# An antibody Fv against an AlpA family phage regulatory protein

The target is an AlpA family phage regulatory protein from Pseudomonadota, or possibly one domain of it. The site spans helical surface and adjoining loops, with hydrophobic side chains lying beside polar and charged ones. All structures and binding outcomes here come from computation, not experiment.

Target sequence: MKPQDTPEALADLPPEYVLWSASTVGAVTGLGGRTAIYNAIKNDGLPKPLRIGGRKSMWRKSDVLAWIDSRQQCLSTSPHLMKGKQP

Starting Fv, numbered sequentially along each chain: VH: DVQLVESGGGLVQPGGSRKLSCAASGFTFSDYNMHWVRQAPEMGLEWVAYIFPNVDLQYYGDTVKGRFTISRDNPKNTLFLQMTSLRSEDTAMYYCARALGKDGSLFGAIAYWGQGTSVTVSS VL: NIMLTQSPSSLAVSAGERVTMSCKSTQSLYLSFLNRNLLAWYQQKPGQSPKLLIYWASTRASGVPDRFTGSGSGTDFTLTINSVQPEDLAVYYCHQHSVRSTFGGGTKLEIK

Folding the sequences together gives this model.
Amino acid sequence: MKPQDTPEALADLPPEYVLWSASTVGAVTGLGGRTAIYNAIKNDGLPKPLRIGGRKSMWRKSDVLAWIDSRQQCLSTSPHLMKGKQP
Amino acid sequence: DVQLVESGGGLVQPGGSRKLSCAASGFTFSDYNMHWVRQAPEMGLEWVAYIFPNVDLQYYGDTVKGRFTISRDNPKNTLFLQMTSLRSEDTAMYYCARALGKDGSLFGAIAYWGQGTSVTVSS
Amino acid sequence: NIMLTQSPSSLAVSAGERVTMSCKSTQSLYLSFLNRNLLAWYQQKPGQSPKLLIYWASTRASGVPDRFTGSGSGTDFTLTINSVQPEDLAVYYCHQHSVRSTFGGGTKLEIK
Repeated sequence: MKPQDTPEALADLPPEYVLWSASTVGAVTGLGGRTAIYNAIKNDGLPKPLRIGGRKSMWRKSDVLAWIDSRQQCLSTSPHLMKGKQP
Repeated sequence: DVQLVESGGGLVQPGGSRKLSCAASGFTFSDYNMHWVRQAPEMGLEWVAYIFPNVDLQYYGDTVKGRFTISRDNPKNTLFLQMTSLRSEDTAMYYCARALGKDGSLFGAIAYWGQGTSVTVSS
Repeated sequence: NIMLTQSPSSLAVSAGERVTMSCKSTQSLYLSFLNRNLLAWYQQKPGQSPKLLIYWASTRASGVPDRFTGSGSGTDFTLTINSVQPEDLAVYYCHQHSVRSTFGGGTKLEIK
């Protein structure tokens, strides 16, 4: 490993290697804070975080973006499209 | 007093390149998602691209993906659109626009618009 | 991409009349984890840049007169102007502001 490796070199990683903090996940998704993020894990299928250093919770950028994409598409031809088209 | 001032438009030949700039003032530029939206003459609005303030995340409309690059220089309060492989259908007024809220999500509305800079792609 | 269809394409009314215009989406714009419909409305007066009127389908932006009302959910959305004023002459666009956003084709409002 070169001693000159910097955070800028890591910014070019493929999305599956880029990790996002809870703060970043909250901003990108619009969920905001940790309570809403963990509620979305529980209730809306947001992927669980990875544990880094045994304590720090981080998410793969690619997993979060895939989750967002799945929330916007009618992937199952919408059986959850609210029966009776309830608004 | 949000102000967005676009520049860099003009006449360009097909296949050519052009870089648009947008100077922002009256708000903390580094807090907001920024957009480019275009409007061809006598036509409706078309979203072009959008960029996050503090995350390496950009999205492009299908008609420009691979040819246009959105970028920002937060210390200089400036948004850019690098356009390459220009086509006649890229002829439009290009608007710089700011998201409604700070640290906006992927899902924030566009709230403030500049006056636009005109790009004409013609032989 | 999510397609938005606006109707009518144009209309003309007298000042003081109530105007209703429609925006229909090919996919639901409801996002459950935010409990929001990602639909906005914009006004573009002749020679001007667009101006935000409504976001989240029904929330009026700051400074927008209360005669402008957004309603609807899912795939069907409506902008209503309860008592049209002469200065409301504009093209009105709906906009879905999800990840890959799109605009409708616009509804041109003229005042007789």

## The heavy chain at the target's hydrophobic patch

The first candidate has glycine in place of heavy Leu106, a CDR-H3 residue that packs against target Val28 and Ile68 and makes a backbone-to-backbone hydrogen bond with Val28. Its predicted association is strongly disfavored relative to the starting design. No reliable pose emerges. Glycine could still make that bond, so lost packing or a looser loop is the likelier cause.

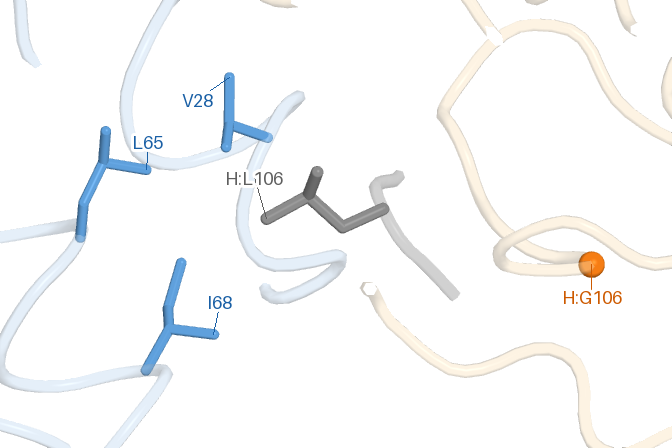
Glycine in place of heavy Leu106, overlaid on the earlier pose by target Val28, Leu65 and Ile68, with the old side chain gray, the new residue orange and target residues blue. Here and below, any dashes link polar atoms that lie close in one sampled model; the text counts only contacts that most of the models share.

Next comes threonine in place of heavy Leu57, which rests on target Trp20 and Leu65 from CDR-H2. The computed effect on binding is severely detrimental, and the complex cannot be placed with confidence. Threonine is probably too short and polar for these greasy neighbors.

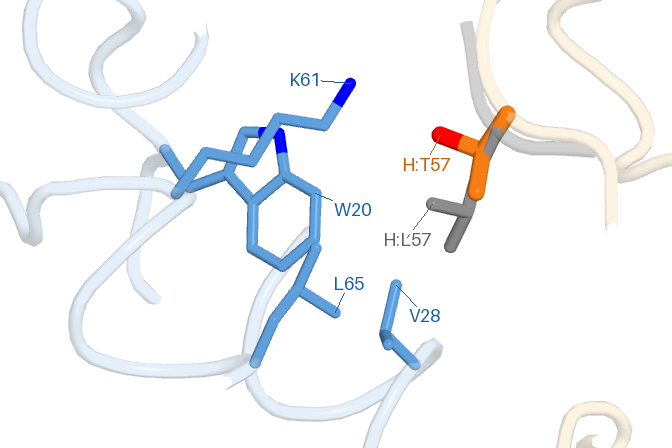
Threonine in place of heavy Leu57, overlaid on the earlier pose by target Trp20, Val28, Lys61 and Leu65.

Back at the contact with target Val28 and Ile68, tyrosine in place of heavy Leu106 is predicted to lower affinity. The tyrosine finds no consistent contact, suggesting that its ring does not fit where leucine sits.

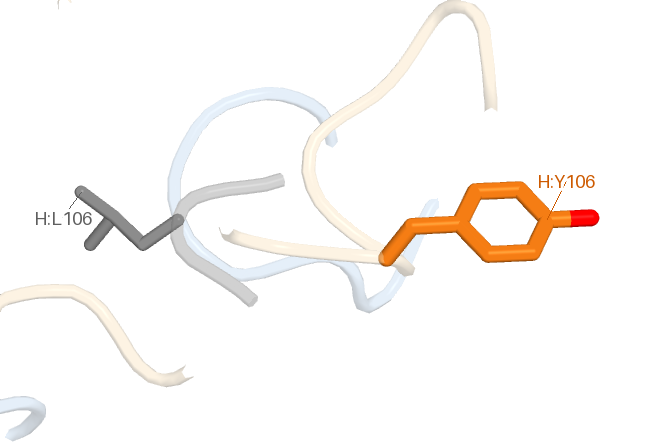
Tyrosine in place of heavy Leu106, with the old binder overlaid on the new pose.

## CDR-L1 and CDR-H3 around target Thr29

One candidate combines asparagine in place of heavy Ser105, which grazes target Ala27 through Gly30, with lysine in place of light Leu31, which lies against target Arg71. As far as predicted binding goes, the pair is highly detrimental, and it yields no trustworthy pose. Lysine may be repelled by the arginine, but the two edits cannot be separated here.

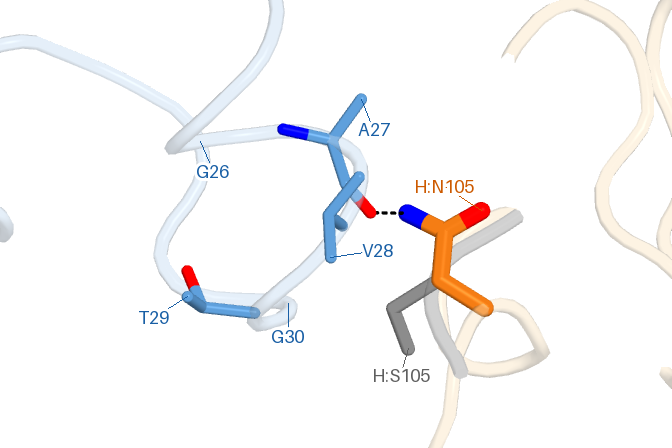
Asparagine in place of heavy Ser105, with target Gly26 through Gly30.

Light Phe33, in CDR-L1, sits among target Thr29, Leu31, Asp44, Trp67 and Arg71. With tryptophan in its place, modelled binding is on par with the running best, still the starting design. The indole keeps most of the packing and hydrogen-bonds to the backbone of target Thr29. Light Ser32 gains a hydrogen bond to target Asp44 while light Leu31 loses target Arg71, so gains and losses may cancel. Phenylalanine stays.

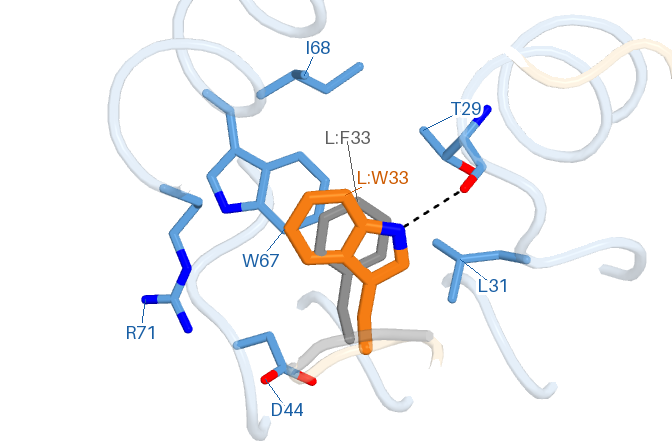
Tryptophan in place of light Phe33, among target Thr29, Leu31, Asp44, Trp67 and Arg71.

Heavy Gly104 only brushes target Ala27. For lysine in its place, the model expects binding to rise, and this becomes the running best. The lysine is just as marginal a contact, and the pose shifts, with heavy Val55 leaving target Thr24 and heavy Leu106 leaving target Ile68. The contacts do not explain the gain.

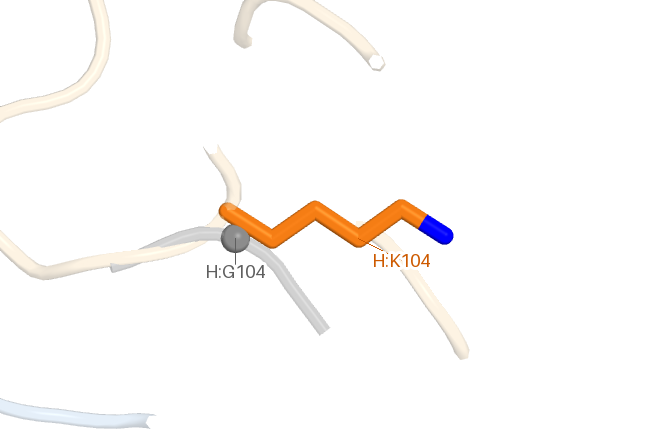
Lysine in place of heavy Gly104, with no target residue near enough to draw.

The next edit puts tyrosine in place of light Phe33, in the pocket running from target Thr29 to Trp67 and Arg71. Predicted association is disfavored relative to the running best. Tyrosine keeps the packing and, like tryptophan, bonds to the Thr29 backbone, but the pose moves and light Leu34 loses target Leu31. That extra bond apparently buys little with either ring.

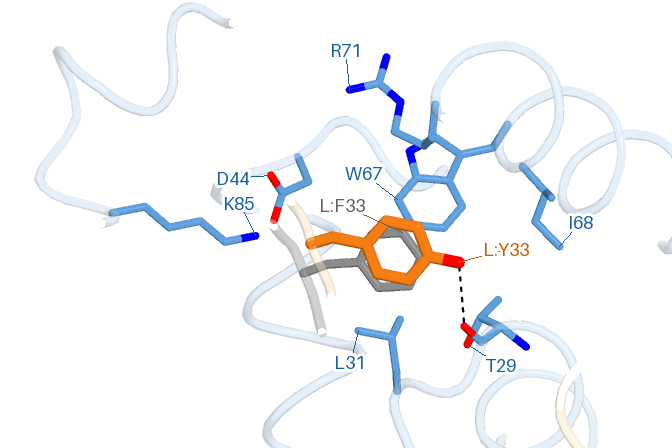
Tyrosine in place of light Phe33, among target Thr29, Leu31, Asp44, Trp67 and Arg71.

## CDR-H3 and CDR-L3, from target Val28 to Gln72

Aspartate in place of heavy Gly108, which has no steady target contact, comes together with asparagine in place of light Ser98, which hydrogen-bonds to target Gln72. The computed effect is neutral, and the pair is not kept. In a shifted pose, the asparagine packs on Gln72 without that bond, and the aspartate still makes no lasting contact.

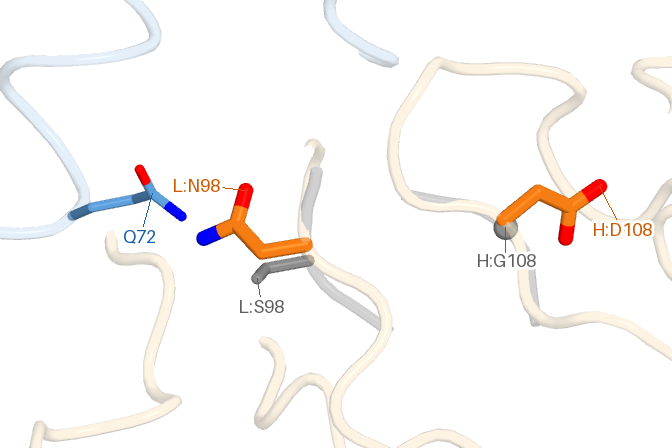
Asparagine in place of light Ser98 and aspartate in place of heavy Gly108, with target Gln72.

Heavy Leu106 now packs on target Val28 and retains its backbone bond there. Lysine in its place is predicted to lower affinity sharply, and no dependable pose is found. A charged group is presumably costly to bury on this nonpolar patch.

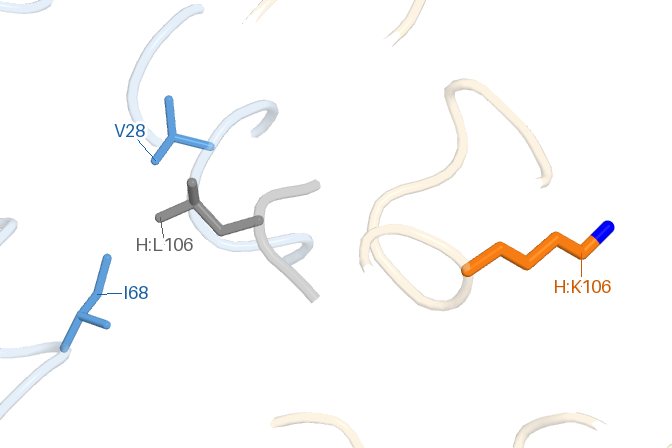
Lysine in place of heavy Leu106, overlaid on the earlier pose by target Val28 and Ile68.

The following candidate has valine in place of heavy Leu106, at target Val28, and asparagine in place of light Ser98, the hydrogen-bond partner of target Gln72. For modelled binding the combination is beneficial, and both edits join the running best. Valine keeps the backbone bond and packs on Val28 and Ile68, while asparagine packs on Gln72.

Heavy Ser105 now reaches target Thr29, light Ile2 meets target Gln72, and light Ser32 bonds to target Asp44, although light Phe33 and Leu34 give up some packing. A compact aliphatic residue may seat CDR-H3 better, but neither edit can take the credit alone.

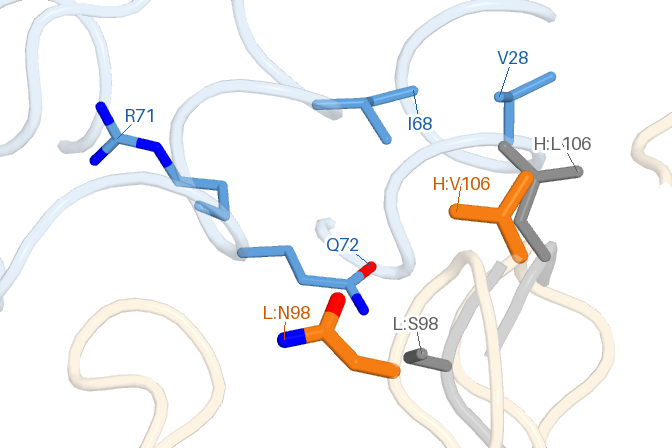
Valine in place of heavy Leu106 and asparagine in place of light Ser98, with target Val28, Ile68, Arg71 and Gln72.

Aspartate in place of heavy Gly108, a residue without steady target contact, now appears by itself. Predicted binding is better than that of the running best, and the edit is carried forward. The aspartate stays off the target, but heavy Val55 gains target Thr24 and Val28, and light Val99 gains a backbone hydrogen bond to target Gln72. Heavy Val106 loses its packing on target Val28, and heavy Phe107 on target Ile68. The effect is probably indirect, perhaps through loop shape, and may depend on heavy Val106, since the earlier pairing with light Asn98 was neutral.

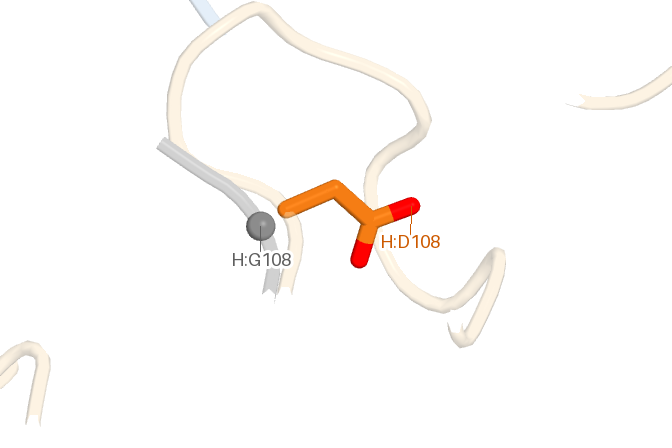
Aspartate in place of heavy Gly108, with no target residue near enough to draw.

Heavy Ser105 packs on target Thr29. With asparagine in its place, this time alone, the model expects binding to fall steeply. Asparagine touches both Thr29 and Gly30, but heavy Val55 loses target Val28, heavy Phe107 loses target Arg71, and light Val99 loses its bond to target Gln72. The larger side chain may wedge the loop out of position.

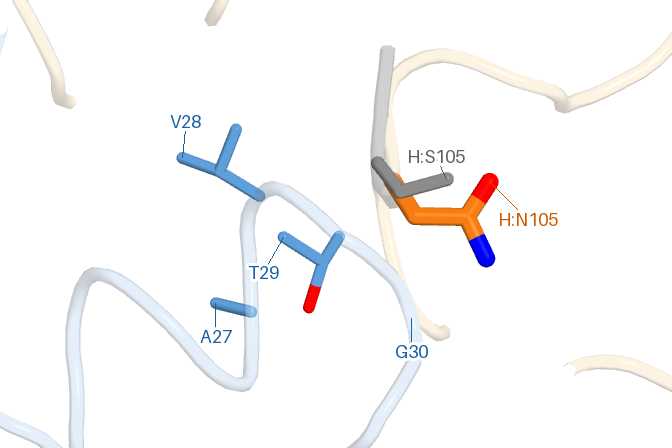
Asparagine in place of heavy Ser105, with target Ala27 through Gly30.

Serine then returns in place of light Asn98, which packs on target Gln72. Computed association is less favorable than for the running best. Serine restores its hydrogen bond, but the pose shifts, heavy Leu57 leaves target Val28, and the same heavy Phe107 and light Val99 contacts go. In this background, asparagine seems to support the wider interface better.

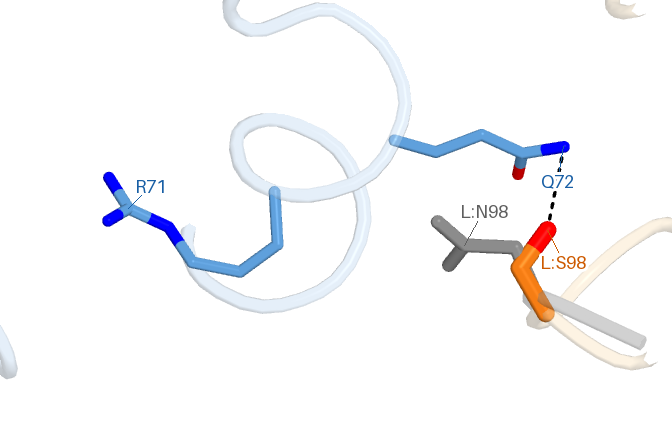
Serine in place of light Asn98, with target Arg71 and Gln72.

## The contacts at target Gly30, Arg71 and Gln72

Histidine in place of light Leu34, which lies on target Gly30, is paired with phenylalanine in place of light Gln96, which just skims target Gln72. The predicted effect is strongly detrimental. Histidine only grazes target Thr29, while phenylalanine packs on Gln72. Despite some added packing elsewhere, heavy Phe107 again loses target Arg71 and light Val99 its bond to Gln72. Either edit could be responsible.

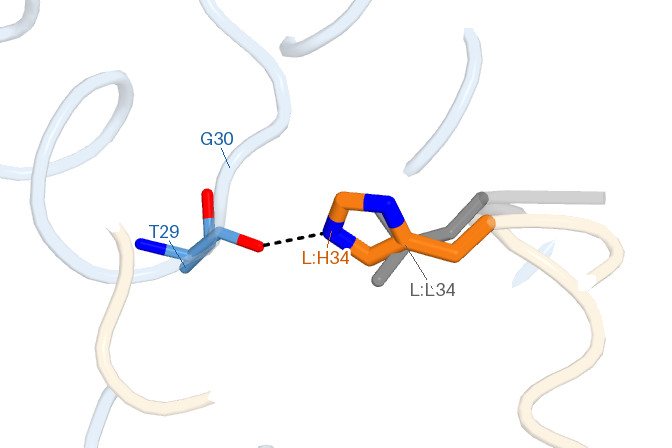
Histidine in place of light Leu34, with target Thr29 and Gly30.

Heavy Phe107 packs on target Thr29 and Arg71. Isoleucine in its place is predicted to lower affinity greatly, leaving no credible pose. Hydrophobicity alone seems insufficient, perhaps because a flat ring is needed against the arginine.

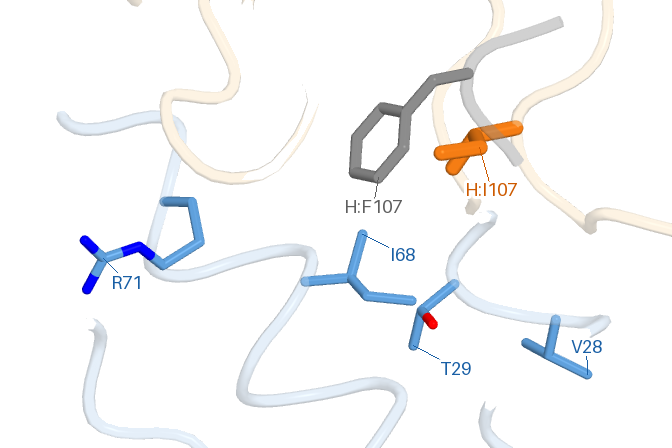
Isoleucine in place of heavy Phe107, with target Val28, Thr29, Ile68 and Arg71.

## What the target wants

The best design carries heavy Lys104, Val106 and Asp108 and light Asn98. It is predicted to bind far better than the start, with a confidently modelled interface.

Its sequence: VH: DVQLVESGGGLVQPGGSRKLSCAASGFTFSDYNMHWVRQAPEMGLEWVAYIFPNVDLQYYGDTVKGRFTISRDNPKNTLFLQMTSLRSEDTAMYYCARALGKDKSVFDAIAYWGQGTSVTVSS VL: NIMLTQSPSSLAVSAGERVTMSCKSTQSLYLSFLNRNLLAWYQQKPGQSPKLLIYWASTRASGVPDRFTGSGSGTDFTLTINSVQPEDLAVYYCHQHNVRSTFGGGTKLEIK

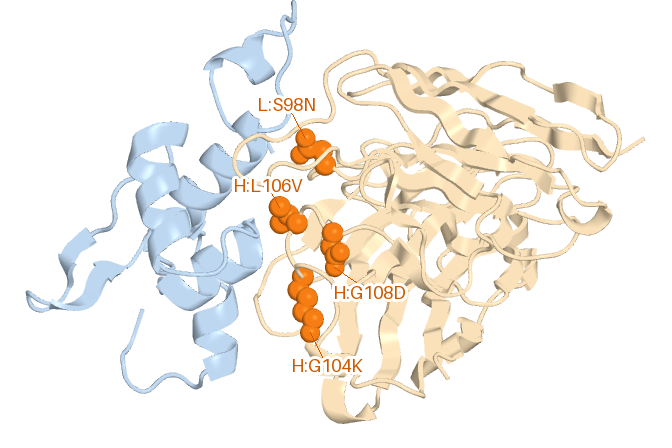
The whole final complex, target pale blue and binder pale orange, with side chains that differ from the start as orange spheres.

The predictions favor nonpolar cover for target Val28, Leu65 and Ile68: leucine at heavy 57, and valine or leucine at heavy 106 with its backbone bonded to Val28. Near target Thr29 they favor a small serine at heavy 105 and phenylalanine at heavy 107, which also reaches target Arg71. The pocket of target Leu31, Trp67 and Arg71 takes phenylalanine or tryptophan at light 33.

At target Gln72, they favor asparagine at light 98 alongside the backbone bond from light Val99. Light Arg100, never varied, adds a salt bridge to target Asp69. Lysine at heavy 104 and aspartate at heavy 108 help in the model while making little or no contact.

The predictions argue against glycine, tyrosine or lysine at heavy 106, threonine at heavy 57, asparagine at heavy 105, isoleucine at heavy 107 and tyrosine at light 33. They also discourage trading the fit of neighboring loops for one local hydrogen bond.